# Substitutions in a nanobody against an Actinomycetes tail terminator

The target, a tail terminator from Actinomycetes (possibly one domain of it): MNLAAVMDEVGSKLEKVPGLRVRAYNADSVAPPAAIVLLPEEITYDETYARGSDSMTLIVDVLVGKASDRASRTTLAEYADGSGVKSIKRTVDNSDSNRYRSCDTVTVRKCEFPVASMGGIEYLMASFHVDITGPGA

The starting nanobody, numbered sequentially along its chain: QVQLVESGGGLVQPGGSLRLSCVDSRSSDLIESMNWYRQAPGKERELVAALRSNGNTNYADSVKGRFTISRDNAKNTVYLQMRDLKPEDTAVYYCNLRYRSPFLENPWGQGTQVTVSS

The two are predicted to dock like this:
Amino acid sequence: MNLAAVMDEVGSKLEKVPGLRVRAYNADSVAPPAAIVLLPEEITYDETYARGSDSMTLIVDVLVGKASDRASRTTLAEYADGSGVKSIKRTVDNSDSNRYRSCDTVTVRKCEFPVASMGGIEYLMASFHVDITGPGA
Amino acid sequence: QVQLVESGGGLVQPGGSLRLSCVDSRSSDLIESMNWYRQAPGKERELVAALRSNGNTNYADSVKGRFTISRDNAKNTVYLQMRDLKPEDTAVYYCNLRYRSPFLENPWGQGTQVTVSS
Repeated sequence: MNLAAVMDEVGSKLEKVPGLRVRAYNADSVAPPAAIVLLPEEITYDETYARGSDSMTLIVDVLVGKASDRASRTTLAEYADGSGVKSIKRTVDNSDSNRYRSCDTVTVRKCEFPVASMGGIEYLMASFHVDITGPGA
Repeated sequence: QVQLVESGGGLVQPGGSLRLSCVDSRSSDLIESMNWYRQAPGKERELVAALRSNGNTNYADSVKGRFTISRDNAKNTVYLQMRDLKPEDTAVYYCNLRYRSPFLENPWGQGTQVTVSS
């Protein structure tokens, strides 16, 4: 499974979310709302059967907006919803209508809601855990 | 909003033991590592021990074999078990979390004093 290709393809799906900016991991500045695809903590090779498949969990972090801005709470809820045009899970999950070329399965399993603080200002954030499987070597 | 609270410091004789605790008020899968630092008077803060989310540990050379870092996930608590304490271990000990996300600031605790003296 090609890590860079999978991360790029997940990023490409996220670019379809209205108003959401997708940034490289090392971008110098961020204008919310913005998403970033982080490196996984680990990749598990050959997980199933003798030749198996690879698996990993990618993290998609979405910085939504200032916690003091009422619109940020509404936008956070839209990103976290399991459906709708702004749903991260709907946009990222693989299906017959949302196929991936770089891997086999993509499932958003979990969303966390950390509060970011940048320059002393609180921001609402959603962090999505994306379970991925793909062909092994 | 993340608050780290250290405890377990105190006065101990050389050769003694202490266990420091750090309670994380929030649990998060976004944590890359949980760390203990120390700062002696007039010195810079130094890393003592780190526990990565994958279970790997790292120790300063000066404490290897004497200190053990561990975590109790049920209590959201990170421990530093210190054995065979020496006067040079005297410092304020700080708990720190490092997150994977560039959007999250790495929180610090307020510190707990450890004093090793006869």

Every structure and outcome here was computed, and no binding was measured.

## 1. Arg100His + Leu104Asp

The starting nanobody served as the first template. In its CDR3 loop, Arg100 formed a salt bridge with target Glu41, while Leu104 lay against target Pro114, Ala116 and Met125. Replacing both was predicted to be damaging. No reliable pose emerged, possibly because aspartate brought a charge to a nonpolar patch, although the two effects could not be separated.

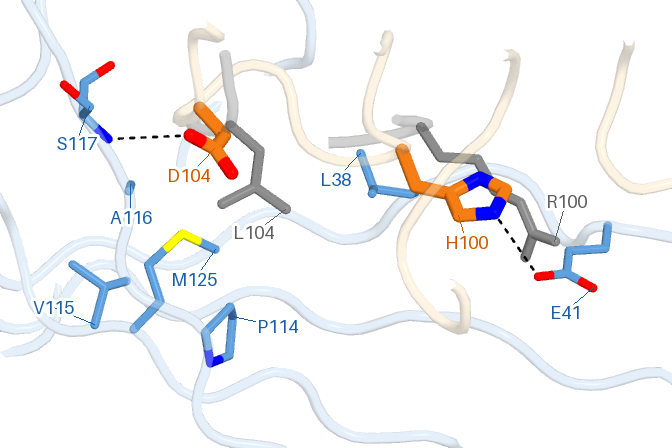
Leu104Asp and Arg100His, with old side chains in gray, new ones in orange, and target residues including Glu41, Pro114 and Met125 in blue. The close-ups each come from a single predicted structure, whose polar contacts are dashed; the text goes by what most predictions agree on, which may be fewer bonds.

## 2. Asn54Pro + Pro102Ile + Phe103Ile

Asn54 in CDR2 made a backbone hydrogen bond with target Glu41. In CDR3, Pro102 grazed target Ile36 and Leu38, and Phe103 nestled among target Val30, Ile36, Asp61, Leu63 and Met125. This combination was predicted to be damaging, and the nanobody's placement became uncertain. Losing the aromatic ring may have mattered, as may reshaping two loops by adding one proline and removing another.

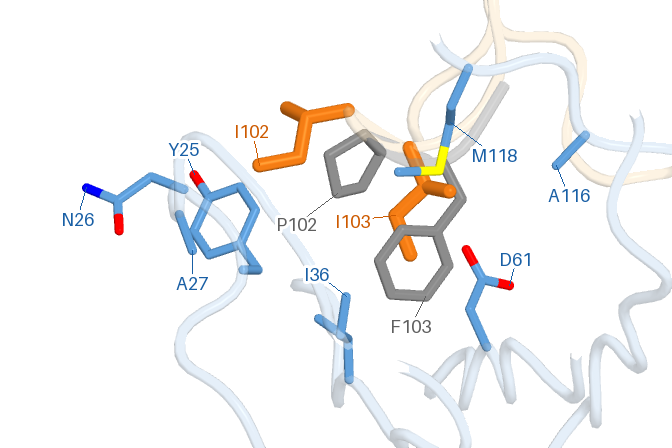
Phe103Ile and Pro102Ile with target Ile36, Asp61 and Met118.

## 3. Ser53Lys + Leu104Phe

Ser53 in CDR2 hydrogen-bonded to target Glu41, and Leu104 covered the patch around target Pro114. The pair was predicted to be tolerated, without a gain, so the template stayed. Lys53 found no steady partner, while Phe104 met target Ala116, Met118 and Tyr123 in a shifted pose. Binder Asp29 traded its salt bridge with target Lys110 for a hydrogen bond to the backbone of target Val115, suggesting that gains and losses balanced.

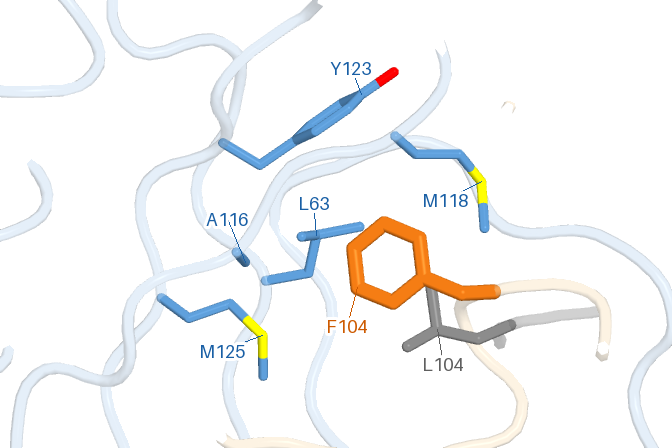
Leu104Phe with target Ala116, Met118 and Tyr123, the old binder laid onto the new pose.

## 4. Leu30Asn + Ser53Tyr + Leu104Val

Leu30 in CDR1 rested on target Pro114 and Ser127. Binder Leu104 shared that proline, and binder Ser53 bonded to target Glu41. Changing all three came out as damaging in the prediction, which gave no dependable pose. A polar residue at 30 and a shorter one at 104 plausibly thinned the nonpolar cover over the proline.

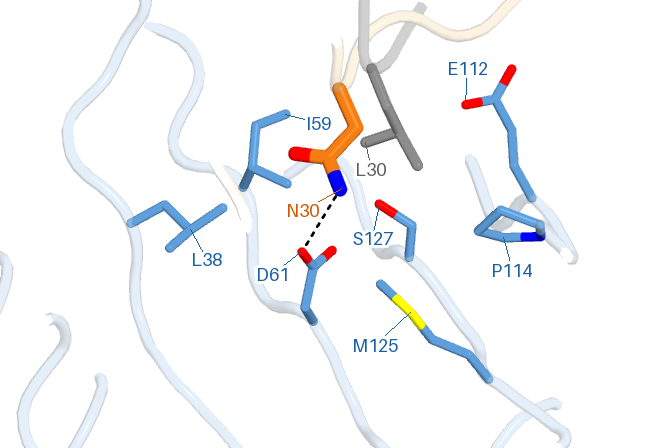
Leu30Asn with target Ile59, Pro114 and Ser127.

## 5. Ser27Ala + Leu30Tyr + Arg100Ser

Ser27 in CDR1 had no lasting contact, whereas Leu30 touched target Pro114 and Ser127 and Arg100 paired with target Glu41. The predicted effect was damaging. The complex could not be modelled with confidence, so crowding by the larger tyrosine remained only one possible explanation.

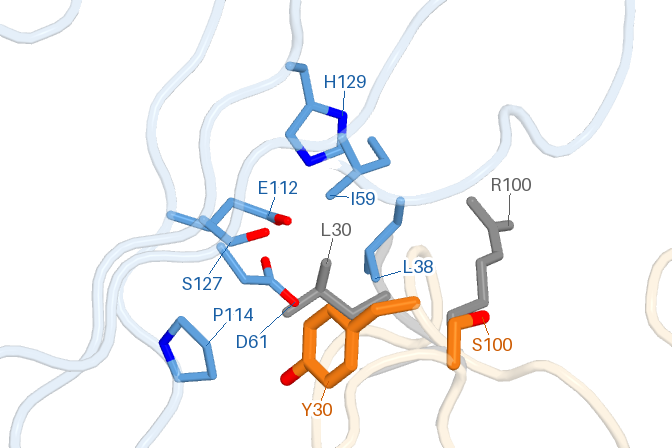
Leu30Tyr and Arg100Ser with target Leu38, Ile59, Pro114 and Ser127.

## 6. Asn56Arg

Asn56 in CDR2 made no consistent contact with the target. Arginine was predicted to be tolerated there, and was not carried forward. It only brushed target Glu42, probably too lightly for the opposite charges to add much.

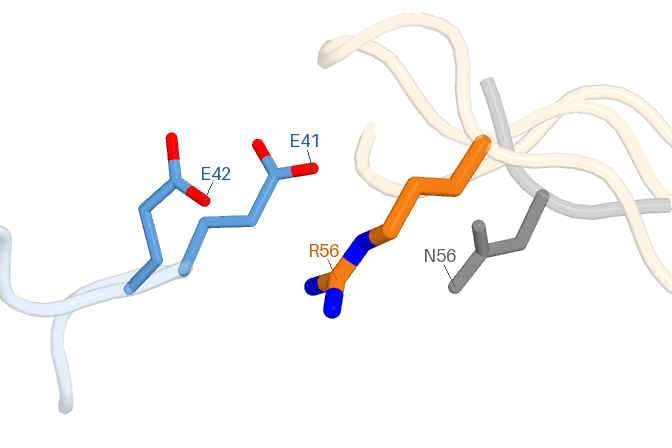
Asn56Arg with target Glu41 and Glu42.

## 7. Arg98Ile

Arg98, near the start of CDR3, had no steady target partner. The prediction for isoleucine was neutral, leaving the template unchanged. Ile98 likewise stayed off the target, and binder Leu104 lost its contact with target Pro114 at no evident cost.

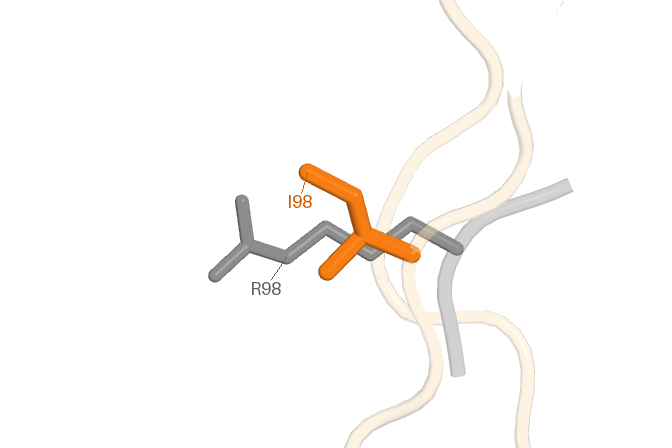
Arg98Ile, with no target residue near enough to draw.

## 8. Glu32Arg + Arg100Leu

Glu32 in CDR1 lacked a stable contact, while Arg100 held the salt bridge to target Glu41. Together the substitutions were predicted to be tolerated, and neither was kept. Arg32 lightly touched target Glu41, and Leu100 skimmed target Leu38 and Ile59. The bridge thus seemed dispensable, at least with a positive charge supplied nearby.

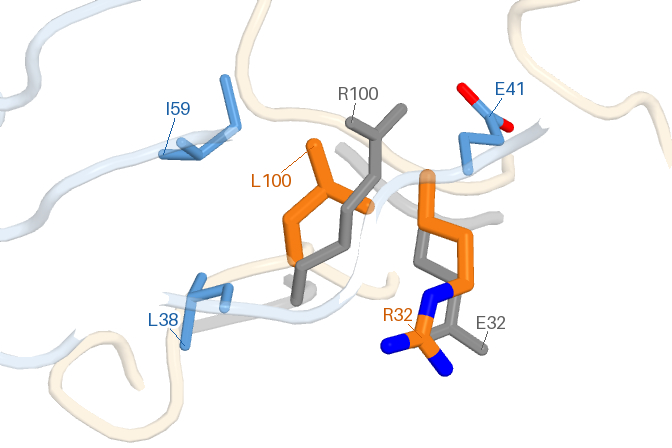
Arg100Leu and Glu32Arg with target Leu38, Glu41 and Ile59.

## 9. Asn54Gly

Binder Asn54 reached target Glu41 through a backbone hydrogen bond. Removing its side chain was predicted to be neutral, and the template kept asparagine. Gly54 made the same bond, which probably explained why so little changed.

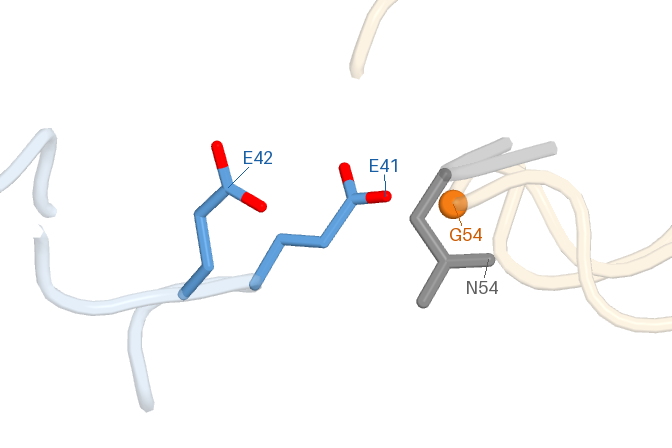
Asn54Gly with target Glu41 and Glu42.

## 10. Phe103Thr

The ring of binder Phe103 occupied the largely nonpolar surface around target Val30, Ile36, Leu63 and Met125. This single substitution was predicted to be damaging, and left no convincing pose. Small, polar threonine presumably could not span the surface that the ring had covered.

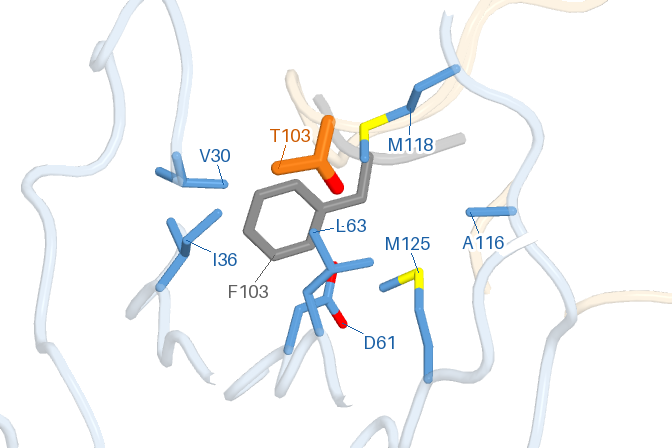
Phe103Thr with target Val30, Ile36, Leu63 and Met125.

## 11. Glu32Lys + Met34Arg + Arg100Lys

Neither Glu32 nor Met34 in CDR1 steadily engaged the target, while Arg100 was paired with target Glu41. The design was predicted to be advantageous and became the template. Lys32 grazed target Glu41, Lys100 brushed target Tyr25, Leu38, Glu41 and Ile59, and Arg34 found no partner. Binder Leu30 also gained a contact with target Ile59. A more positive binder may have suited this acidic region, but no single substitution could be credited.

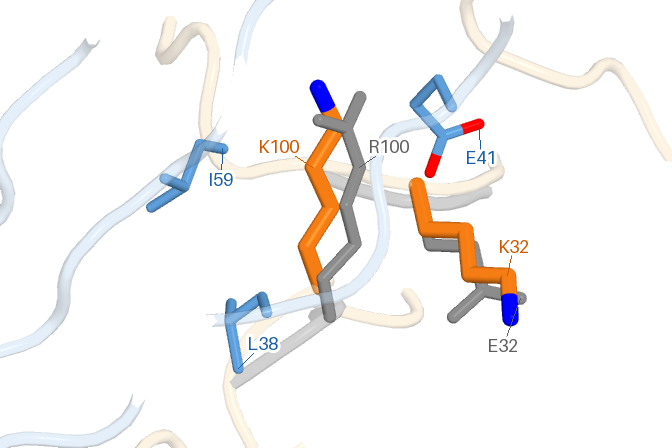
Arg100Lys and Glu32Lys with target Leu38, Glu41 and Ile59.

## 12. Leu104Ile

Binder Leu104 still lay against target Pro114, Ala116 and Met125. Its isomer was predicted to be advantageous, and was carried forward. Ile104 let go of target Ala116 but kept the other two. Elsewhere, binder Leu30 gained a backbone hydrogen bond with target Glu112, Pro102 settled against target Leu38, and the backbone of Phe103 bonded to that of target Ser117. Isoleucine branches close to the main chain and favors extended conformations, which may have aligned CDR3 with the target strand.

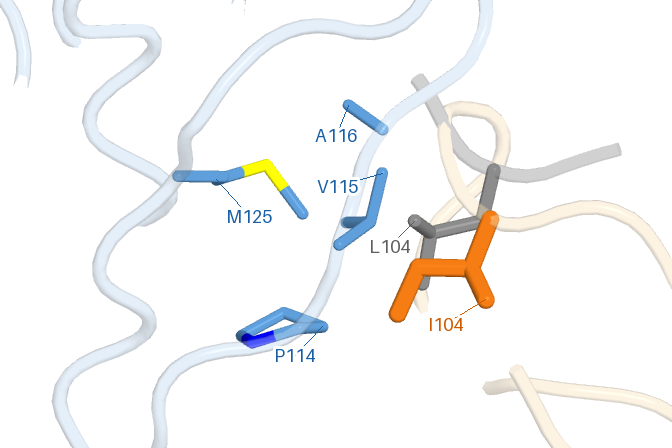
Leu104Ile with target Pro114, Val115, Ala116 and Met125.

## 13. Phe103Ser

Binder Phe103 now touched target Met118 as well as its original partners, and had its backbone bond to target Ser117. Serine was predicted to be damaging. It retained only the contact with target Met125 and lost the backbone bond, suggesting that the ring both filled the site and held the loop in place.

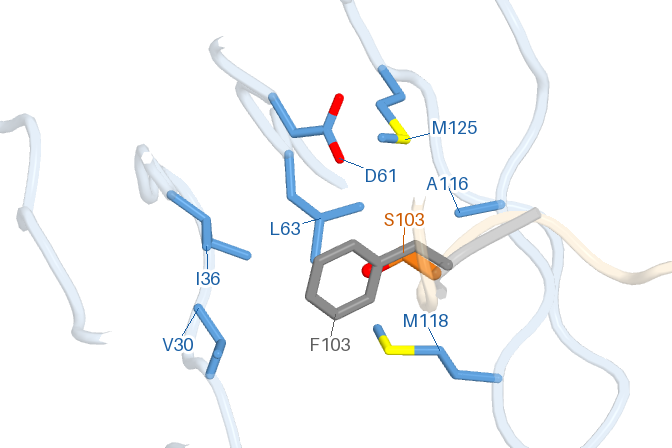
Phe103Ser with target Ile36, Leu63, Met118 and Met125.

## 14. Leu30Val + Ser101Thr

Binder Leu30 contacted target Ile59, Glu112, Pro114, Ser127 and His129, and Ser101 in CDR3 hydrogen-bonded to target Asp61. The two substitutions were predicted to be severely damaging. With no trustworthy pose, the cause stayed open: valine may have been too short, or threonine's extra methyl may have disturbed the hydrogen bond.

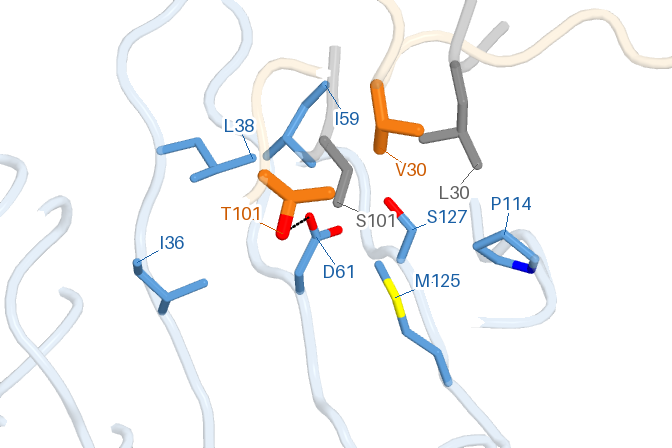
Leu30Val and Ser101Thr with target Ile59, Asp61, Pro114 and Ser127.

## 15. Arg98Ile + Phe103Tyr

Binder Arg98 remained without a steady contact, while Phe103 sat among target Val30, Ile36, Asp61, Leu63, Met118 and Met125. Predicted to be advantageous, this pair entered the template. Tyr103 preserved all those contacts and the backbone bond to target Ser117, and Ile98 had no partner, so the contacts did not explain the gain. Arg98Ile alone had been neutral, hinting at the tyrosine, but that was on a different template.

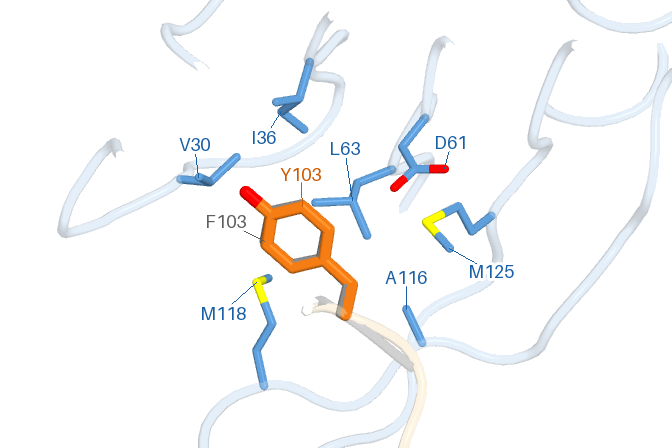
Phe103Tyr with target Val30, Ile36, Asp61, Leu63 and Met125.

## 16. Asp29Asn + Ser53Asp + Ile104Phe

Asp29 in CDR1 made a salt bridge with target Lys110 and a backbone hydrogen bond with target Glu112. Binder Ser53 no longer had a steady contact, and Ile104 rested on target Pro114 and Met125. The predicted result was severely damaging, with no credible pose, and the template stood. Possible causes included the lost charge at 29 and a new acid near target Glu41. Phe104 had been tolerated in design 3, but here it displaced the more favorable isoleucine.

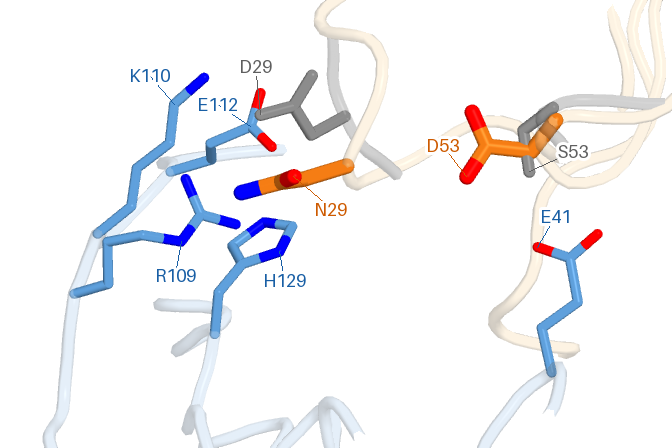
Asp29Asn and Ser53Asp with target Glu41, Lys110 and Glu112, the variant laid onto the template's pose.

## What the predictions favored

Design 15 was the best overall, carrying Glu32Lys + Met34Arg + Arg98Ile + Arg100Lys + Phe103Tyr + Leu104Ile. It was predicted to be far better than the start, with moderate confidence in its modelled interface.

Its sequence: QVQLVESGGGLVQPGGSLRLSCVDSRSSDLIKSRNWYRQAPGKERELVAALRSNGNTNYADSVKGRFTISRDNAKNTVYLQMRDLKPEDTAVYYCNLIYKSPYIENPWGQGTQVTVSS

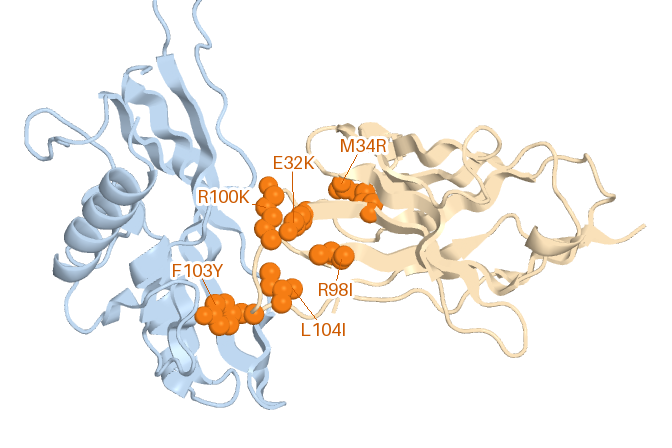
The final complex, with the target pale blue, the binder pale orange and the substituted side chains as orange spheres.

The predictions favored an aromatic ring at binder position 103, spread over target Val30, Ile36, Leu63, Met118 and Met125, with isoleucine beside it at 104 against target Pro114 and Met125. Binder Leu30 covered the adjoining surface, and every design that replaced it fared worse, although it was never changed alone.

Polar contacts framed this core. Binder Ser28 bonded to target Glu112, Asp29 to target Lys110, Ser101 to target Asp61 and Glu105 to target Ser117, alongside backbone bonds with target Glu112 and Ser117. Positive side chains appeared to suit target Glu41, which ended up bridged to binder Arg52 and flanked by Lys32 and Lys100. Binder positions 54, 56 and 98 each accepted a single substitution with little effect.

The clearest thing to avoid was a small polar residue at 103. Less certainly, since the evidence came from combined substitutions, the predictions also disfavored an acid at 53 or 104, removing the charge at 29, and even modest changes of shape at 30 and 101.